An arginine, the only charged side chain at the site, sat in a loop beside a largely hydrophobic patch of strands on the target, the thiamine biosynthesis protein ThiS from Pseudomonadota. The binder was a nanobody. Structures and outcomes alike were computed rather than measured, with each effect inferred by comparing modelled interfaces.

Target sequence: MANVVCAQRLGDVGPLEPATYRGETVRDVLDAAAVDYPRLKNYVLDDQGRVRKHVAIFVGGSMQPRETVLDTVLGDADDLYIMQALSGG

Starting nanobody: QVQLQESGGGLVQPGGSLRLSCAASGSSVSDYDPGWYRQAPGKQRELVAAIFTNGIALYADSVKGRFTISRDNAKNTVYLQMNSLKPEDTAVYYCTAETPYDDDPYWGQGTQVTVSS

Structure prediction before any mutation:
Amino acid sequence: MANVVCAQRLGDVGPLEPATYRGETVRDVLDAAAVDYPRLKNYVLDDQGRVRKHVAIFVGGSMQPRETVLDTVLGDADDLYIMQALSGG
Amino acid sequence: QVQLQESGGGLVQPGGSLRLSCAASGSSVSDYDPGWYRQAPGKQRELVAAIFTNGIALYADSVKGRFTISRDNAKNTVYLQMNSLKPEDTAVYYCTAETPYDDDPYWGQGTQVTVSS
């Protein structure tokens, strides 16, 4: 079981308060959360199922590489945090 | 409108510490998700740390365990405590505010941190 929390800016996309979902990986947990939050997967993933450049995903408080995060195995104590990543400048 | 002003940057030796401050006006710090980004010369701006409104602090992997983001609601100020500084931490540091009702985040002007012998 993992908690999913989105940044306040993403309030129309995903949960603003911790919401618990079952899953072994980040991908599984996102799939479960997307049942409740139908905009979530389109925000996080591109048409190829890859995490979009402007999305940051944190597991256990540490940002994960976009290229591998979906396959990251989650422990029961892990939390999944999603926010916009602002790059460039 | 949220207005942000950073301070606390400077020159420090490797292994040293600095605390950055970001004073906010125009909105309470409890009403937005504060963050810190940094930009080194010739590189893209990168996320360093953020706090969600629920109080959970999140960090880039390269700074986790060394940096601590915090906020003081009474002073309307966000802090970045930077310990065990390395030359690769040299950058301009920007504080940000992300709100649910504005399309673009607010940015401070930046404060220079230089870690060098």

Numbering is sequential along each chain, and residues belong to the binder unless marked as the target's. Each round was compared with the parent, the best design up to that point.

## Round 1

D31->S + P100->Q was predicted to be neutral, and the parent stayed. Before and after, position 31 in CDR1 only grazed target Q8, and position 100 in CDR3 grazed target Q8 and R9. The salt bridge from E98 to target R9 disappeared at no evident cost.

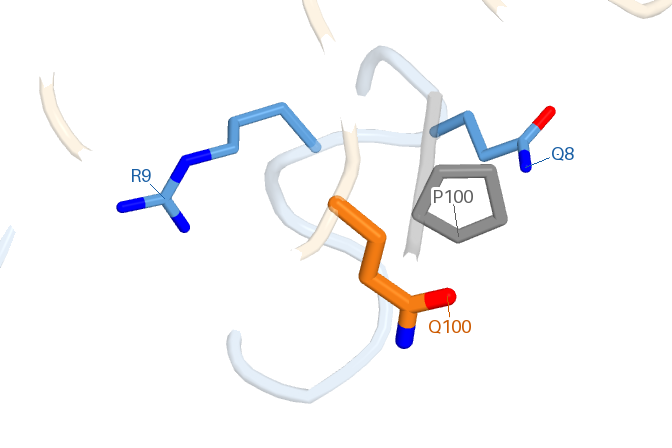
P100->Q beside target Q8 and R9, with the old side chain gray, the new one orange and target residues blue. The close-ups each come from a single predicted structure, whose polar contacts are dashed; the text follows the consensus of the predictions, so the two can differ.

## Round 2

L58->Y + Y59->L was predicted to diminish binding sharply and was dropped. In CDR2, L58 had rested against target F58, G61 and Y81, while Y59 made backbone-to-backbone hydrogen bonds with target G61 and M63. The variant could not be placed reliably. A larger ring at 58 may have disturbed that pairing.

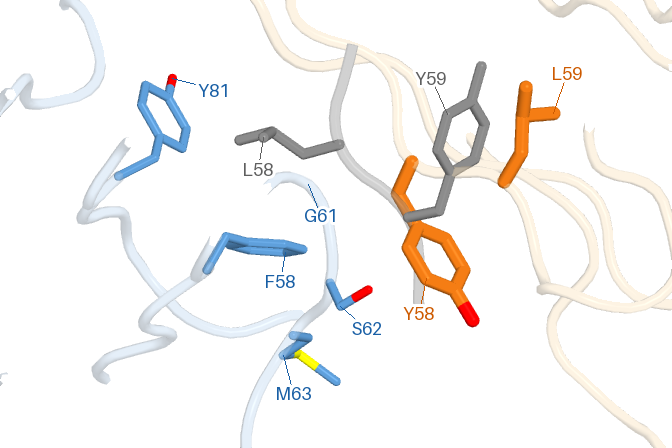
L58->Y + Y59->L near target F58, G61, M63 and Y81.

## Round 3

D33->Y + D103->G was predicted to be very harmful, with no dependable binding mode. D33 in CDR1 had lain against target Q8 and hydrogen-bonded to its backbone, while the backbone of D103 in CDR3 bonded to target R9. Tyrosine probably could not replace the compact carboxylate, though glycine may also have loosened CDR3.

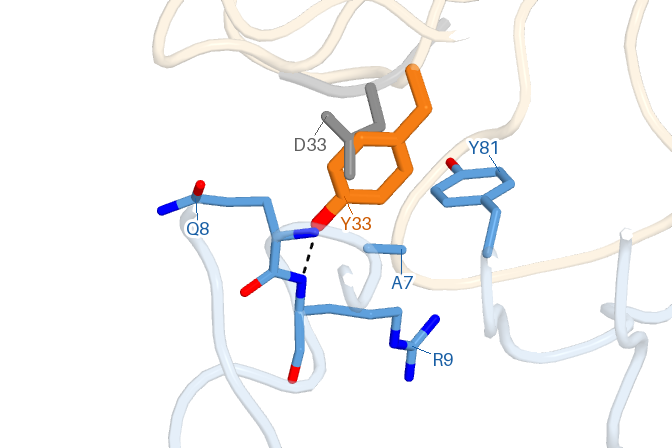
D33->Y near target A7, Q8 and R9.

## Round 4

D33->Y + D102->S was also predicted to be strongly deleterious, and its placement was uncertain. D102 in CDR3 had bonded to target R9 through its backbone, which serine could in principle still do. That made the recurring tyrosine the likelier cause.

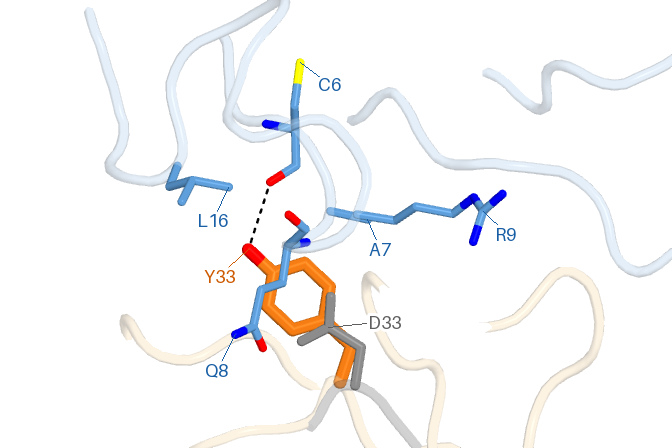
D33->Y with target C6, A7, Q8 and R9.

## Round 5

D33->F + P105->E was predicted to diminish binding greatly, leaving no trustworthy pose. Phenylalanine could not supply the side-chain hydrogen bond from D33 to target Q8. Glutamate put a charge where P105 in CDR3 had leaned on the hydrophobic target L86. Either could have been responsible.

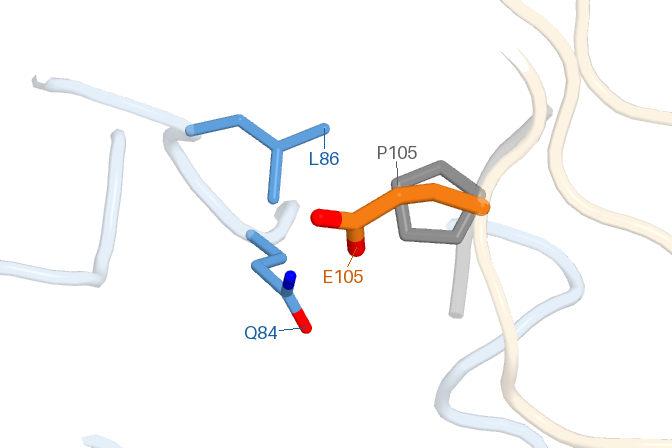
P105->E near target Q84 and L86, with the variant laid onto the earlier design's pose.

## Round 6

Y59->G + P100->G was predicted to be harmful, and the parent was kept. No clear pose emerged. Y59 had bonded to target G61 and M63 through its backbone, and P100 had hardly reached the target, so added flexibility seemed a more plausible cause than a lost side-chain contact.

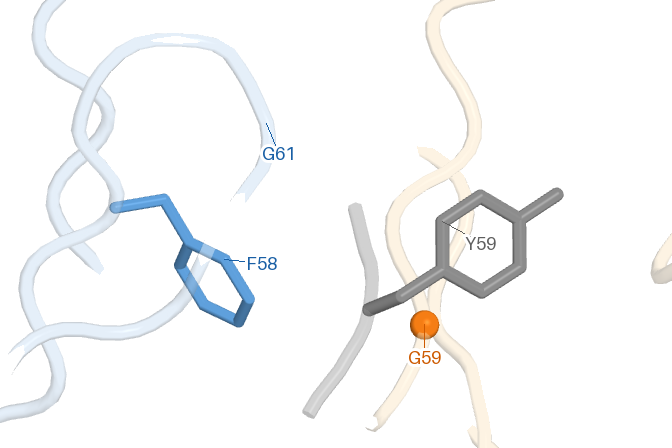
Y59->G near target F58 and G61.

## Round 7

P100->L + D102->E + D103->K was predicted to be harmless but was not carried forward. L100 remained marginal, and positions 102 and 103 kept their backbone hydrogen bonds to target R9, although the E98 salt bridge was lost. Even a charge reversal was tolerated, presumably because the main chain did the bonding.

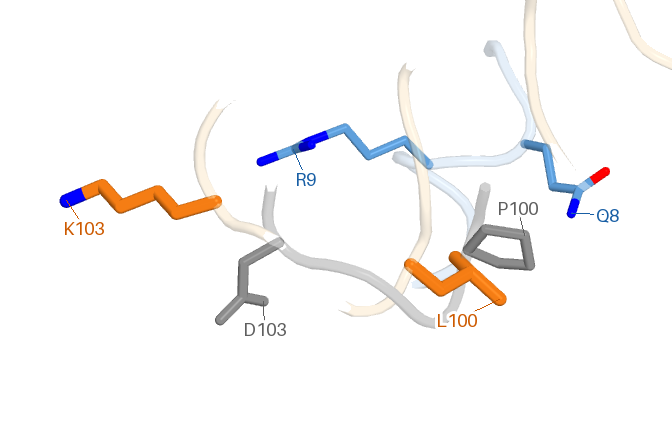
P100->L + D103->K beside target Q8 and R9.

## Round 8

For D33->S + Y59->F + D104->E, the predicted effect was deleterious, and the pose was unresolved. Serine may have been too short to reproduce the bond from D33 to target Q8. However, position 59 also lost its hydroxyl, and D104, a CDR3 residue just brushing target R9, grew longer.

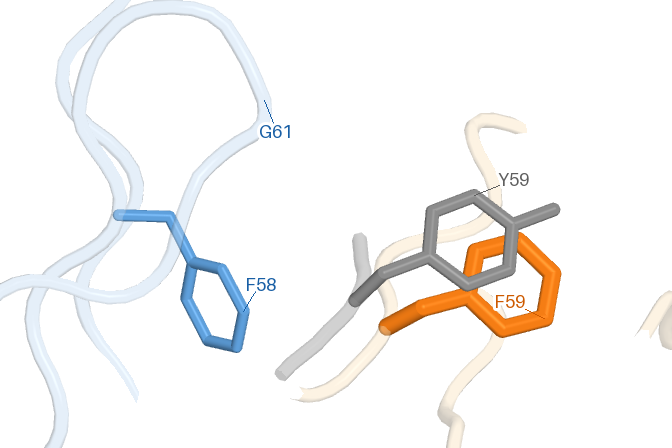
Y59->F beside target F58 and G61.

## Round 9

D33->Q + I56->F + P105->M was predicted to diminish binding, again without a reliable pose. The mutations altered three contacts: D33 with target Q8, I56 in CDR2 with target Y81, and P105 with target L86. Every variant lacking D33 had so far fared worse, suggesting that its size and charge both mattered, though it was never mutated alone.

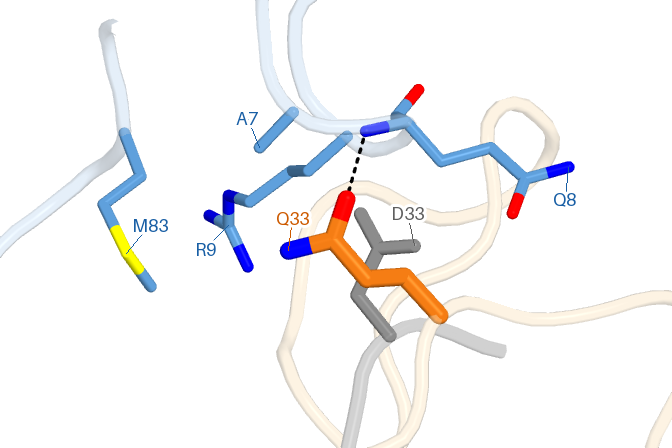
D33->Q near target A7, Q8, R9 and M83.

## Round 10

D103->L + D104->N was predicted to be neutral, so the parent stood. L103 kept the backbone hydrogen bond to target R9, N104 stayed peripheral, and T99 gained a backbone bond to the same arginine. Neither negative charge appeared necessary.

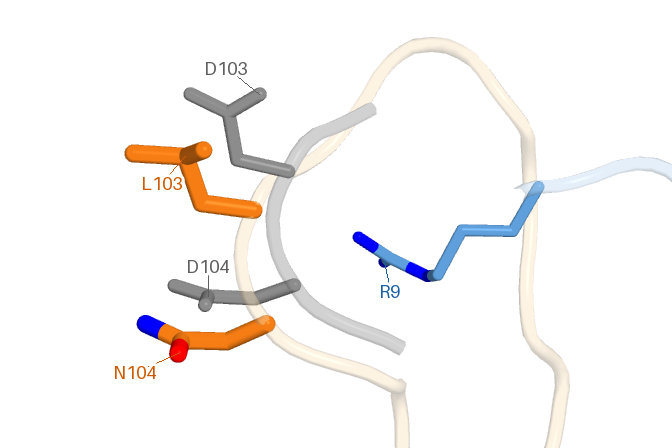
D103->L + D104->N beside target R9.

## Round 11

F52->Y + D104->E was predicted to be highly deleterious and could not be positioned with confidence. F52 in CDR2 had nestled among target V5, C6, A7, Y81 and M83, a mostly nonpolar spot where an added hydroxyl might fit poorly. D104->E had also appeared in round 8, however, and could not be cleared.

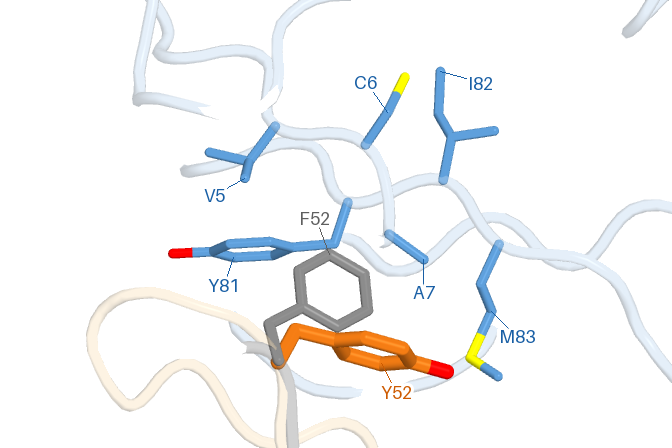
F52->Y among target V5, C6, A7, Y81 and M83, with the variant laid onto the earlier design's pose.

## Round 12

A50->L + L58->K was predicted to be very harmful, and no convincing complex formed. A50 in CDR2 had sat against target M83, perhaps with little room for leucine. Lysine brought a charge to where L58 had covered the rings of target F58 and Y81.

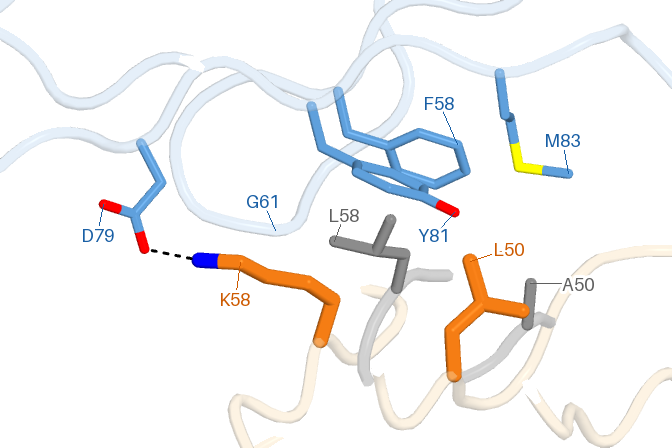
L58->K + A50->L near target F58, G61, Y81 and M83.

## Round 13

I56->V + T99->S was predicted to boost binding, and the variant became the parent. V56 still lay against target Y81, and S99 in CDR3, like the threonine, scarcely touched target R9. N54 gained a hydrogen bond to target Y81, possibly because valine left more room, while the E98 salt bridge was lost. Neither mutation could be credited alone.

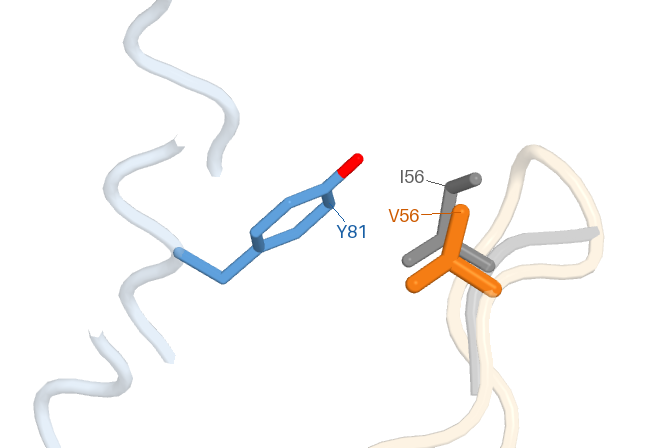
I56->V against target Y81.

## Round 14

F52->M + S99->E was predicted to be neutral and was not kept. Of the five target residues that F52 had touched, M52 reached only A7 and Y81. E99 gained a backbone hydrogen bond to target R9. Elsewhere, D33 stopped packing against target Q8, and framework residues Q44 and R45 lost contacts with target G88 and S87, respectively. The gain may have offset the losses.

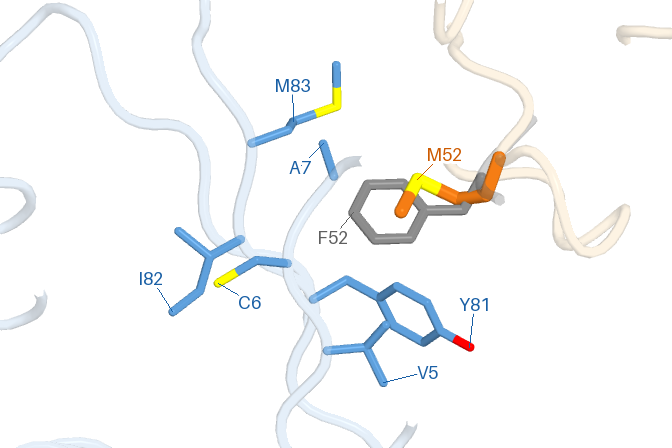
F52->M among target V5, C6, A7, Y81 and M83.

## Round 15

A50->V + A57->N + L58->S was predicted to diminish binding severely, with no credible pose. A57 had only skimmed target G61. More likely, valine crowded target M83 or serine left target F58 and Y81 poorly covered. All three replacements of L58 had accompanied large losses, always alongside other mutations.

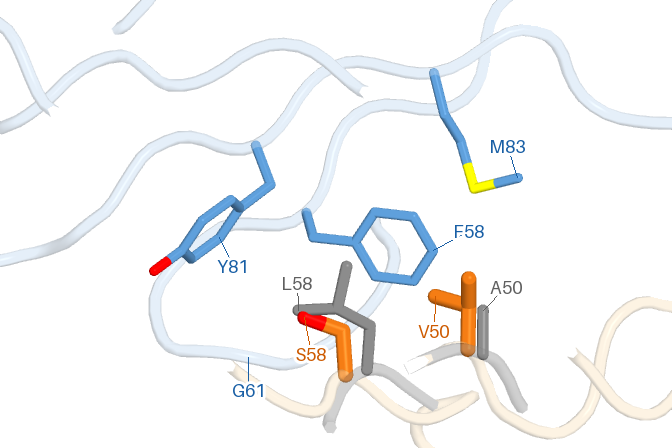
L58->S + A50->V near target F58, G61, Y81 and M83.

## Round 16

P34->I + F52->L was predicted to be beneficial and was carried forward. Position 34 in CDR1 had no stable target contact before or after, and L52 retained only target Y81. E98 gained a backbone hydrogen bond to target Q8 and packing against target L86, while the bonds from R45 to target S87 and from N54 to target Y81 vanished. These contacts did not clearly explain the gain, though the loops may have settled differently.

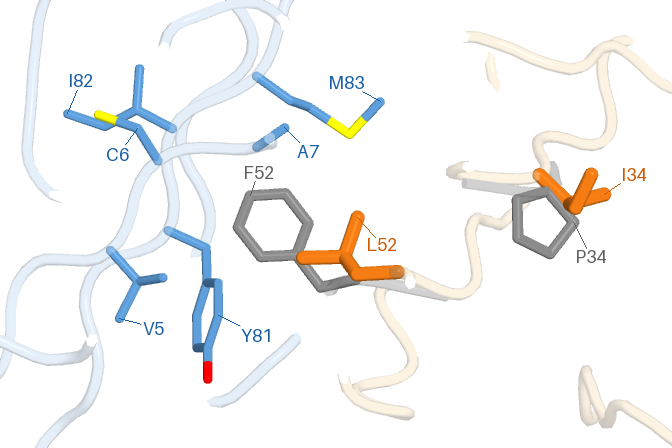
F52->L + P34->I with target V5, C6, A7, Y81 and M83.

## Round 17

T53->S + N54->T + P100->S was predicted to be helpful and gave a new parent. S53 in CDR2 hydrogen-bonded to target Q8, which threonine had only grazed, while position 54 remained without a lasting contact. S100 kept the proline's packing on target Q8 and added a backbone hydrogen bond, perhaps using the amide NH that proline lacks. D33 gained another bond to that glutamine, whereas E98 lost its own and Q44 left target G88. The richer network around target Q8 plausibly accounted for the gain.

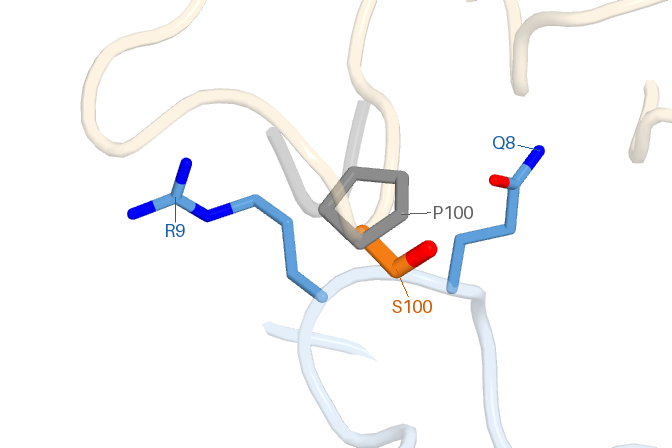
P100->S beside target Q8 and R9.

## Round 18

D33->W + S99->I was predicted to be strongly harmful and was discarded. Its pose could not be established. S99 had been at the fringe of target Q8 and R9, so the likelier cause was a bulky indole replacing D33 and its hydrogen bonds to target Q8.

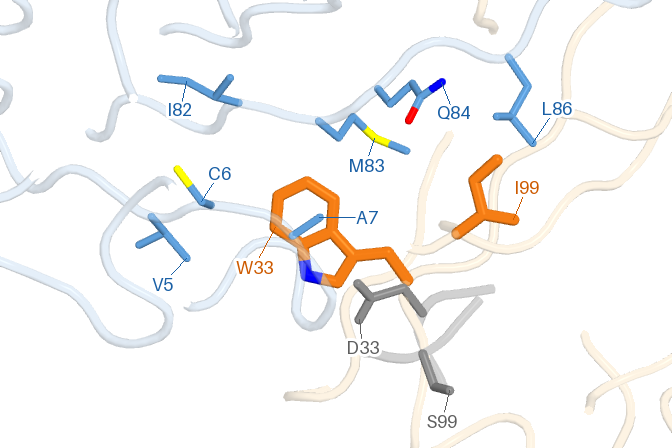
D33->W near target V5, C6, A7, M83 and L86.

## What the target wanted

The best design came from round 17 and carried P34->I + F52->L + T53->S + N54->T + I56->V + T99->S + P100->S. It was predicted to bind far better than the start, with moderate confidence in the interface.

Final nanobody: QVQLQESGGGLVQPGGSLRLSCAASGSSVSDYDIGWYRQAPGKQRELVAAILSTGVALYADSVKGRFTISRDNAKNTVYLQMNSLKPEDTAVYYCTAESSYDDDPYWGQGTQVTVSS

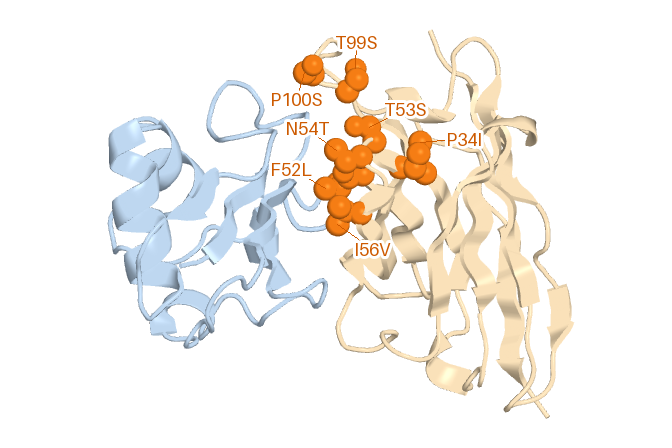
The whole final complex, with the target pale blue, the binder pale orange and side chains that differ from the start as orange spheres.

The predictions favored compact polar partners for target Q8: aspartate at 33 and serines at 53 and 100, supported by the backbone of D31. Target R9 was held by the backbone at 102 and 103, where several side chains were tolerated. Its salt bridge with E98 was present in the final design but appeared dispensable.

On the strands, the predictions favored modest hydrophobic residues: L47 against target F58, M63 and M83, A50 against target M83, V56 against target Y81, and L58 across both target rings. Y59 paired with the backbone of target G61 and M63, and K64 bonded to that of target G60. Y37, T96, E98, P105 and W107 surrounded target L86. Position 52 accepted leucine or methionine as well as phenylalanine.

The changes to avoid, all inferred from combined mutations, were replacing D33, L58, Y59 or P105, enlarging A50, and introducing tyrosine at 52 or glutamate at 104.